The target was a cyclin-dependent kinases regulatory subunit from Alveolata, a member of a family of small proteins that partner with cell-cycle kinases. The binding site covered one face of its beta sheet and the surrounding loops, where aromatic and aliphatic side chains sat among charged ones, many of them acidic.

The target's sequence: MPHYPDEIEYSEKYVDDRFEYRHVLLPKAVAKDMYKLTGAKRLLEEDEWRNLGVTQSRGWAHYEIHRPEPHILLFRRLLGTDPQTGKVPDAKVADAAAGAGRQ

The starting design, a helical minibinder of 66 residues: DELERLLAQLEAGGYEEARREARALVNFVERLRREGRGSRRKLRRMRRFAVSFLRYLLQRYRRAHQ

This is the structural model for those sequences.
């Protein structure tokens, strides 16, 4: 019933007014490695999901466990994140932290 | 449609952050459908995931408010 791809599968990005999002589907063997590591009970750190073979730019956070299908990893990062450093410029950080509060 | 029904429930519930995320995902699924790019299999998987995820969000946020 759950869909497991043959290779790690990356969705296109989608956005709201604060974050960009992506989900990444793990193959069955990789998902088993993840379950051994975390039991699907905690979020993965960046080095952990990179060691599982997920390859993407910097700044992405595994922010939520989709309990019905934990092998679908849910990622987000703030809009404006520099993909090479994983950081948001100071002006963007202030805007993101306050939402629309500075206006 | 089940995805629209779930989005409407999330919007009616006032779960601000979940609502934004759910709307972003629904908009993305609709864009994929309209543009016709990518395989039909990809669209079906994405729609199925979106339904599953919106159900999960709704359940999670309702429990947080009870």
């Amino acid at each position: 019933m759950p869909h497991y791809p043959d290779e790690i599968e990356y969705s296109e990005k989608y956005v709201d007014d604060r974050f960009e999002y992506r989900h990444v589907l793990l193959p069955k063997a990789v998902a088993k490695d993840m379950y051994k590591l975390t039991g699907a009970k905690r979020l993965l750190e960046e080095d952990e999901w990179r060691n599982l073979g997920v390859t993407q730019s910097r700044g992405w956070a595994h922010y939520e466990i989709h309990r019905p299908e934990p092998h679908i990893l849910l990622f987000r990062r703030l809009l404006g994140t520099d993909p090479q450093t994983g950081k948001v410029p100071d002006a963007k950080v202030a805007d993101a932290a306050a939402g629309a509060g500075r206006q | 449609d089940e995805l629209e029904r779930l989005l409407a429930q999330l919007e009616a519930g006032g779960y601000e952050e979940a609502r934004r995320e759910a709307r972003a995902l629904v908009n993305f699924v609709e864009r994929l459908r309209r543009e016709g790019r990518g395989s039909r299999r990809k669209l079906r998987r994405m729609r199925r995931f979106a339904v599953s995820f919106l159900r999960y969000l709704l359940q999670r946020y309702r429990r947080a408010h009870q």

Each design made one substitution in the reference, meaning the best design up to that point. All structures and effects on binding were computed rather than measured, so they may be mistaken.

The first design changed L to F at position 25, in the binder's second helix, where leucine rested against the target's Y14. Predicted binding dropped sharply, and the starting design remained the reference. Phenylalanine still met Y14 and also reached the target's H23, so the likely trouble was a ring too bulky for the space.

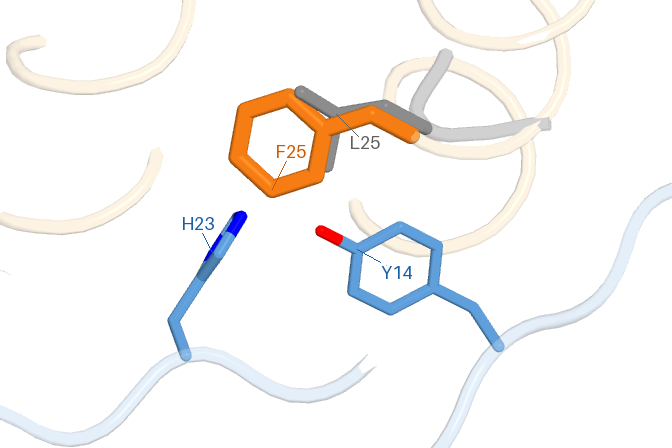
L to F at position 25, with the old side chain in gray, the new one in orange, and the target's Y14 and H23 in blue. These views use one predicted model apiece and draw its polar contacts as dashes; some don't hold up in repeat predictions, and the text doesn't count them.

In the third helix came Y to N at position 56. Tyrosine lay along the target's E64, H66, R67 and P68, hydrogen bonding to E64 and the backbone of I65. The computed verdict was essentially unchanged binding. Asparagine only grazed H66, which suggested that the tyrosine's contacts were worth less than they appeared.

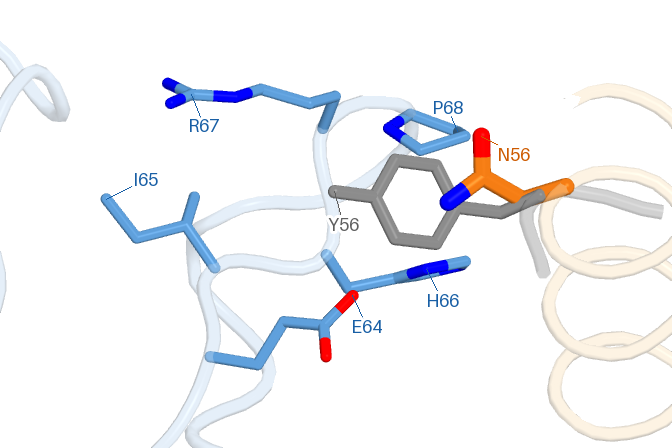
Y to N at position 56, beside the target's loop from E64 to P68.

Next was F to Y at position 28, where the second helix leaned on the target's E12 and Y14. The predicted effect on binding was an improvement, and this design became the reference. Tyrosine kept both contacts, added the target's S11 and hydrogen bonded to the backbone of E12. Nearby, the binder's A24 met the target's V15, and the binder's R31 bonded to the target's backbone at K13. The added hydroxyl probably helped anchor the helix to this loop.

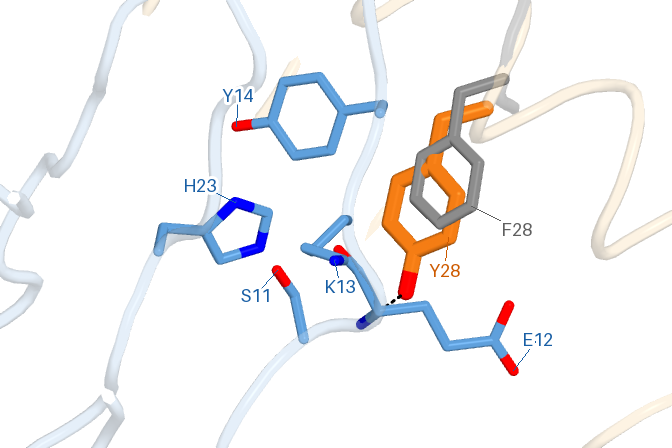
F to Y at position 28, with the target's S11, E12, K13 and Y14.

Another design tried Y to H at position 56, replacing the ring that ran along the target's loop from E64 to P68. Honestly, this mutant looked like a wash in the prediction. Histidine lost the hydrogen bonds and just brushed H66 and R67, while the binder's Y28 picked up the target's H23. Again, the tyrosine seemed dispensable.

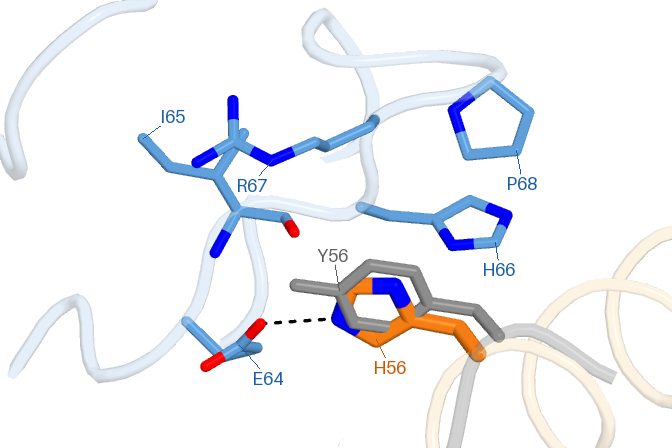
Y to H at position 56, with the target's E64, I65, H66, R67 and P68.

A to V at position 24 enlarged a second-helix residue nestled against the target's V15, D16 and Y21. Modelled binding went down. Valine added the target's Y14, but the binder's E21 lost its contact with the target's Y21 and its hydrogen bond to Y63, and the binder's R31 let go of the target's K13. The branched side chain may have nudged the helix out of place.

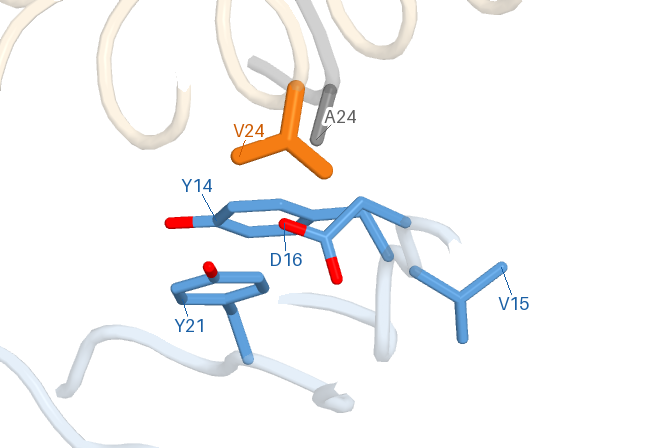
A to V at position 24, among the target's Y14, V15, D16 and Y21.

Earlier in that helix, E to I at position 17 replaced a glutamate that formed a salt bridge with the target's R18. The verdict was reduced predicted binding. Isoleucine made only glancing contact with the target's Q103, and the binder's A24 slipped off the target's V15. Losing a negative charge near arginine was a plausible cause.

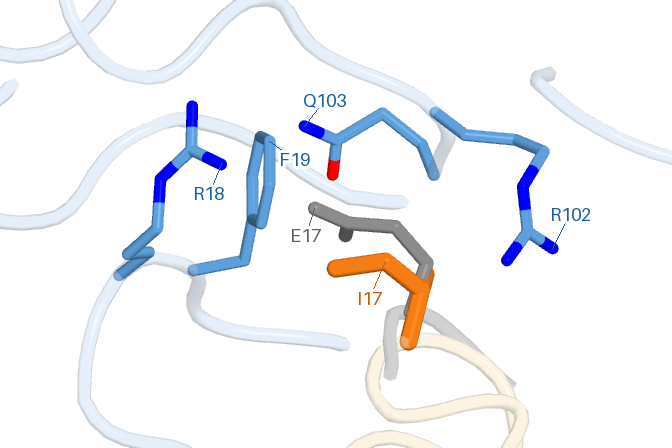
E to I at position 17, with the target's R18, F19, R102 and Q103.

R to N at position 60 altered a third-helix arginine paired with the target's E64. Judged against the reference, the computed effect on binding was about neutral. The shorter, uncharged asparagine hardly reached E64. Salt bridges exposed to water often contribute little, and that may have applied here.

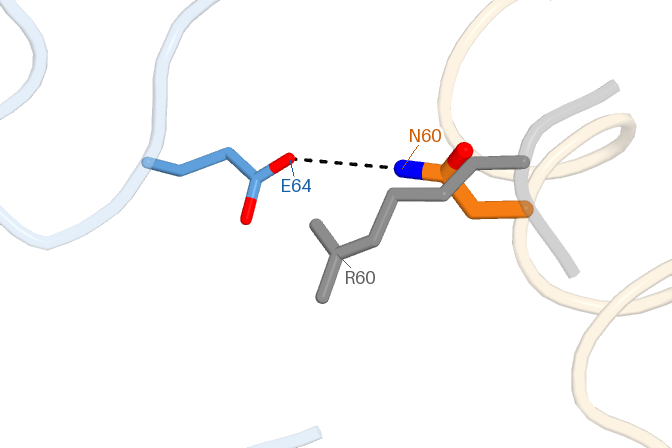
R to N at position 60, next to the target's E64.

Then came E to Y at position 21. This second-helix glutamate touched the target's Y21 and hydrogen bonded to its Y63. The mutant was predicted to be no real step in either direction. The new ring sat against the target's Y63 and E64 without that bond. Elsewhere, among other shifts, the binder's R20 gained a salt bridge to the target's D16 and the binder's Y56 lost its bond to E64. Gains and losses may have cancelled.

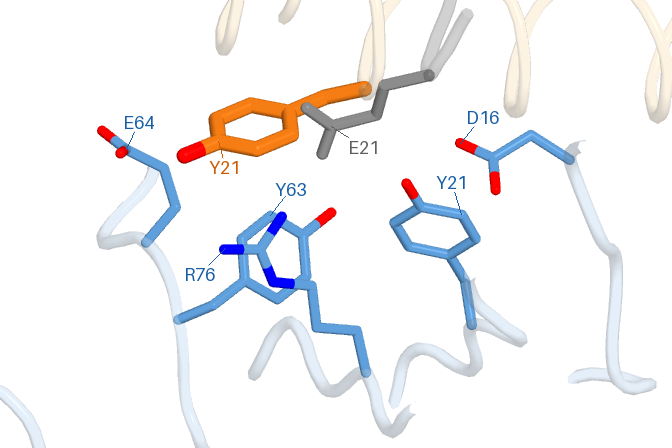
E to Y at binder position 21, with the target's D16, Y21, Y63 and E64.

F to D at position 49 swapped out a third-helix ring seated among the target's H23, H66, I72 and L74. Predicted binding fell. Of those partners, aspartate kept only I72, and it brought a negative charge close to the target's E69. The binder's M46 also lost touch with H23. Lost hydrophobic packing and charge repulsion probably both contributed.

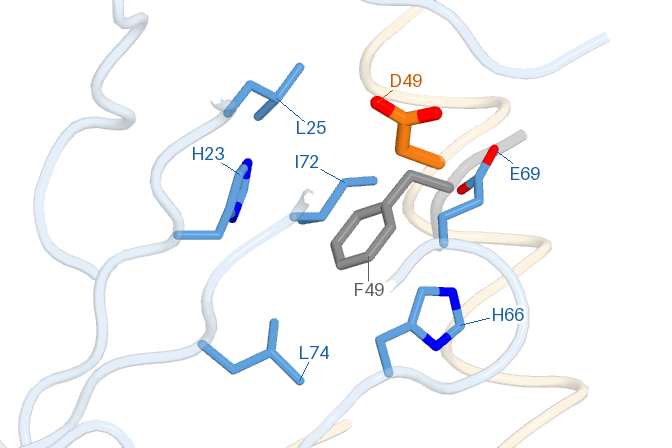
F to D at position 49, amid the target's H23, H66, E69, I72 and L74.

One turn along, S to W at position 52 replaced a serine hydrogen bonded to the target's H66. The modelled verdict was greatly reduced binding. Tryptophan pressed against the target's H66 and P68 without the bond, and the binder's Y56 came away from the target's R67. There was probably too little room beside this loop for so large a ring.

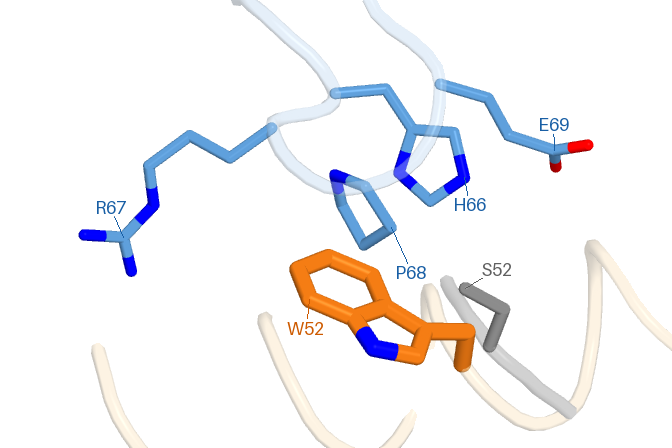
S to W at position 52, beside the target's H66, R67, P68 and E69.

M to L at position 46 changed a third-helix residue resting on the target's H23. The predicted effect was better binding, so leucine joined Y28 in a new reference. It only skimmed H23, and the contacts did not explain the gain. Leucine is less flexible than methionine and suits helices well, so it may have steadied the binder itself.

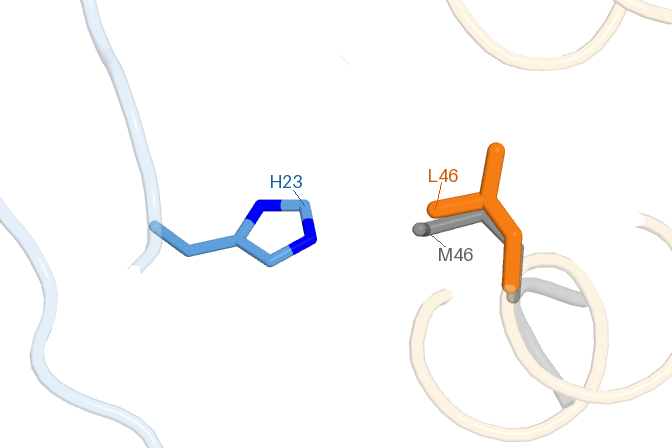
M to L at position 46, next to the target's H23.

In the same helix, F to V at position 53 shrank a side chain lying over the target's H66 and L74. Honestly, the modelled mutant looked much like the reference. Valine held on to H66 but fell short of L74, while the binder's Y28 gained contact with the target's H23. An aromatic ring was apparently optional here.

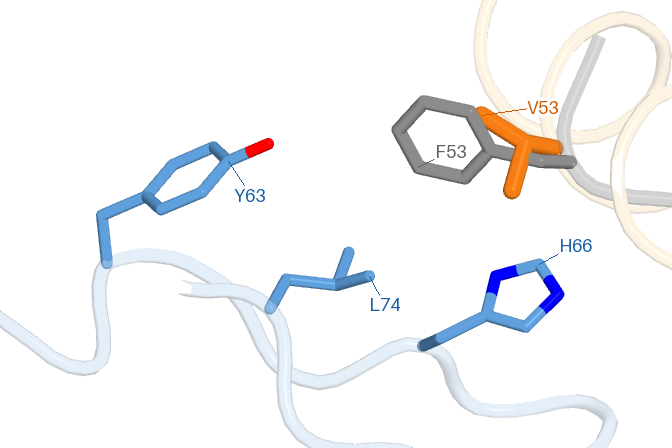
F to V at position 53, with the target's Y63, H66 and L74.

L to I at position 25 returned to the leucine facing the target's Y14. Predicted binding stayed about where it was. Isoleucine touched the same tyrosine. Taken with the phenylalanine result, this suggested that the spot tolerated a change in branching much better than an increase in size.

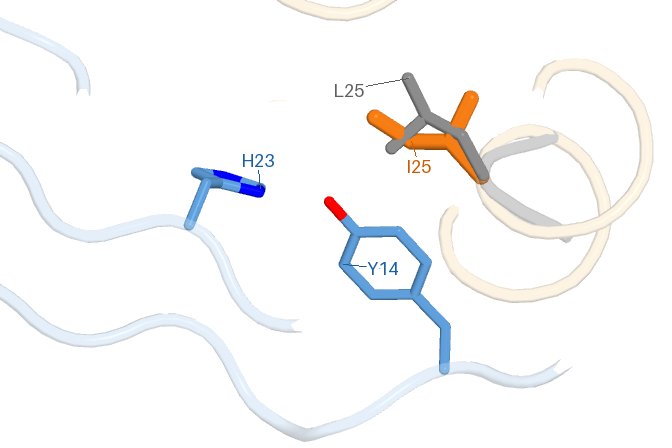
L to I at position 25, with the target's Y14 and H23.

F to R at position 53 put a charge in place of the ring covering the target's H66 and L74. The computed verdict was improved binding, and arginine was carried into the reference. It kept both contacts and formed a salt bridge with the target's E64, although the binder's Y56 lost its hydrogen bonds and the binder's E21 now sat near E64's like charge. Arginine's long stem likely preserved the packing while its tip supplied a charge that phenylalanine and valine lacked.

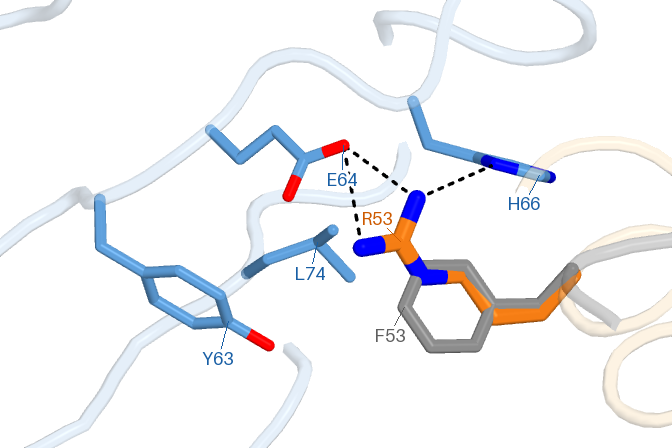
F to R at position 53, with the target's Y63, E64, H66 and L74.

D to S at position 1 altered the binder's N-terminus, which had no lasting contact with the target. Against the reference, the expected effect on binding was roughly neutral. Serine found no stable partner either, as seemed natural for a residue away from the interface.

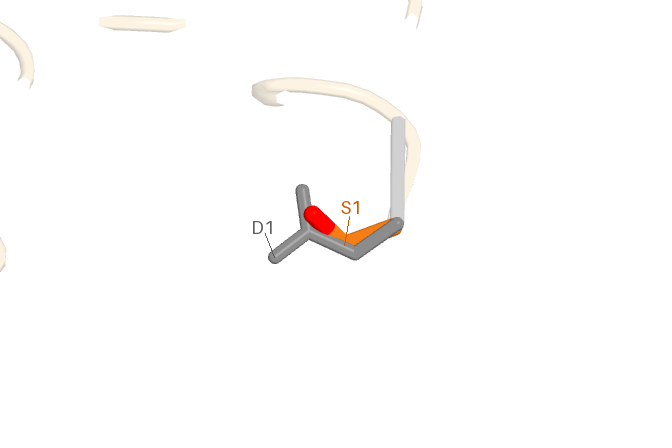
D to S at position 1, with no target residue near enough to draw.

E to D at position 17 shortened a glutamate that, in this reference, only brushed the target's R76. This mutant looked like a wash for predicted binding. Aspartate lightly touched the target's R18 instead. Given the isoleucine result, a negative charge near these arginines may have mattered more than any particular pairing.

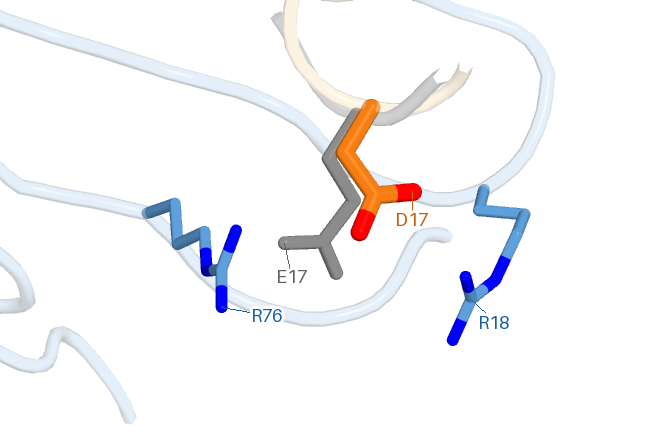
E to D at position 17, with the target's R18 and R76.

Y to W at position 56 enlarged a ring that now lay on the target's H66, R67 and P68. Computed binding held about level. Tryptophan stayed with R67 and P68 but left H66. As with asparagine and histidine, the exact side chain seemed to matter little.

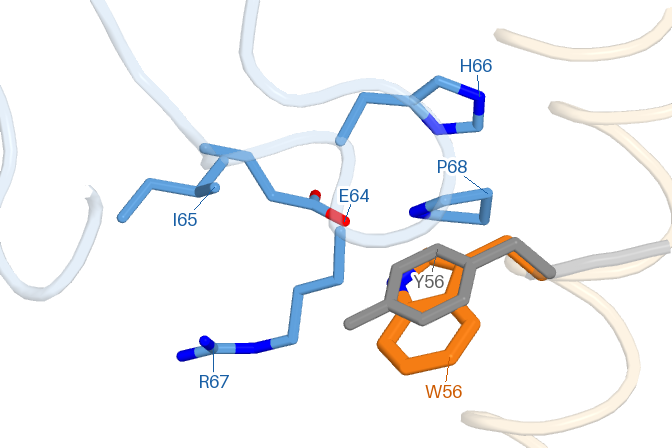
Y to W at position 56, along the target's loop from E64 to P68.

R to F at position 20 replaced a second-helix arginine that touched the target's D16, formed a salt bridge with D17 and sat near the positive R18. The verdict was little change in predicted binding. Phenylalanine kept only the D16 contact, so removing an attraction and a repulsion together may have evened out.

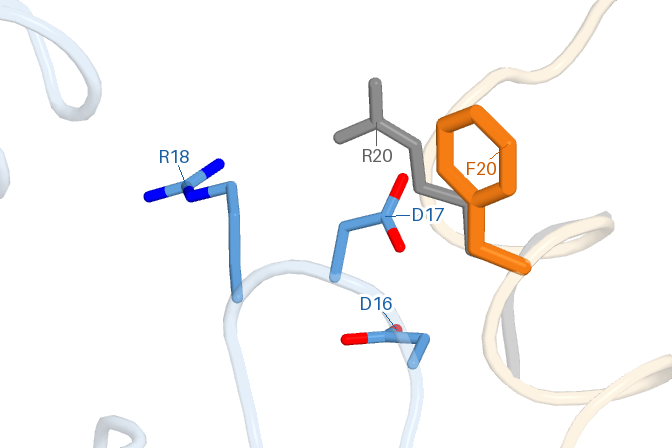
R to F at position 20, with the target's D16, D17 and R18.

The best design overall combined F to Y at position 28, M to L at position 46 and F to R at position 53. It was predicted to bind far better than the start, with a confidently modelled interface.

Its sequence: DELERLLAQLEAGGYEEARREARALVNYVERLRREGRGSRRKLRRLRRFAVSRLRYLLQRYRRAHQ

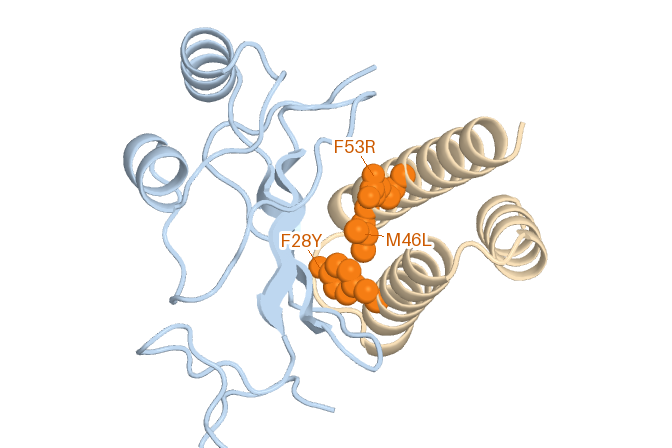
The whole final complex, with the target in pale blue, the binder in pale orange and the side chains that differ from the start as orange spheres.

For this target, the predictions favored two helices presenting a closely fitted center with polar partners around it. At the center, they preferred the binder's hydrophobic F49 over the target's H23, H66, I72 and L74, a medium aliphatic residue at position 25 against the target's Y14, and leucine over methionine at position 46. Small side chains suited the close approaches: alanine at position 24 and a hydrogen-bonding serine at position 52.

Around that center, the predictions favored side chains that could both pack and make a polar contact, with tyrosine at position 28 reaching the target's E12 backbone and arginine at position 53 reaching its E64. They also favored an acidic residue at position 17, while binder positions 1, 20, 21, 56 and 60 tolerated the substitutions tried. The changes they argued against were a hydrophobic residue at 17, a negative charge at 49, and extra bulk at 24 or, above all, at 25 and 52.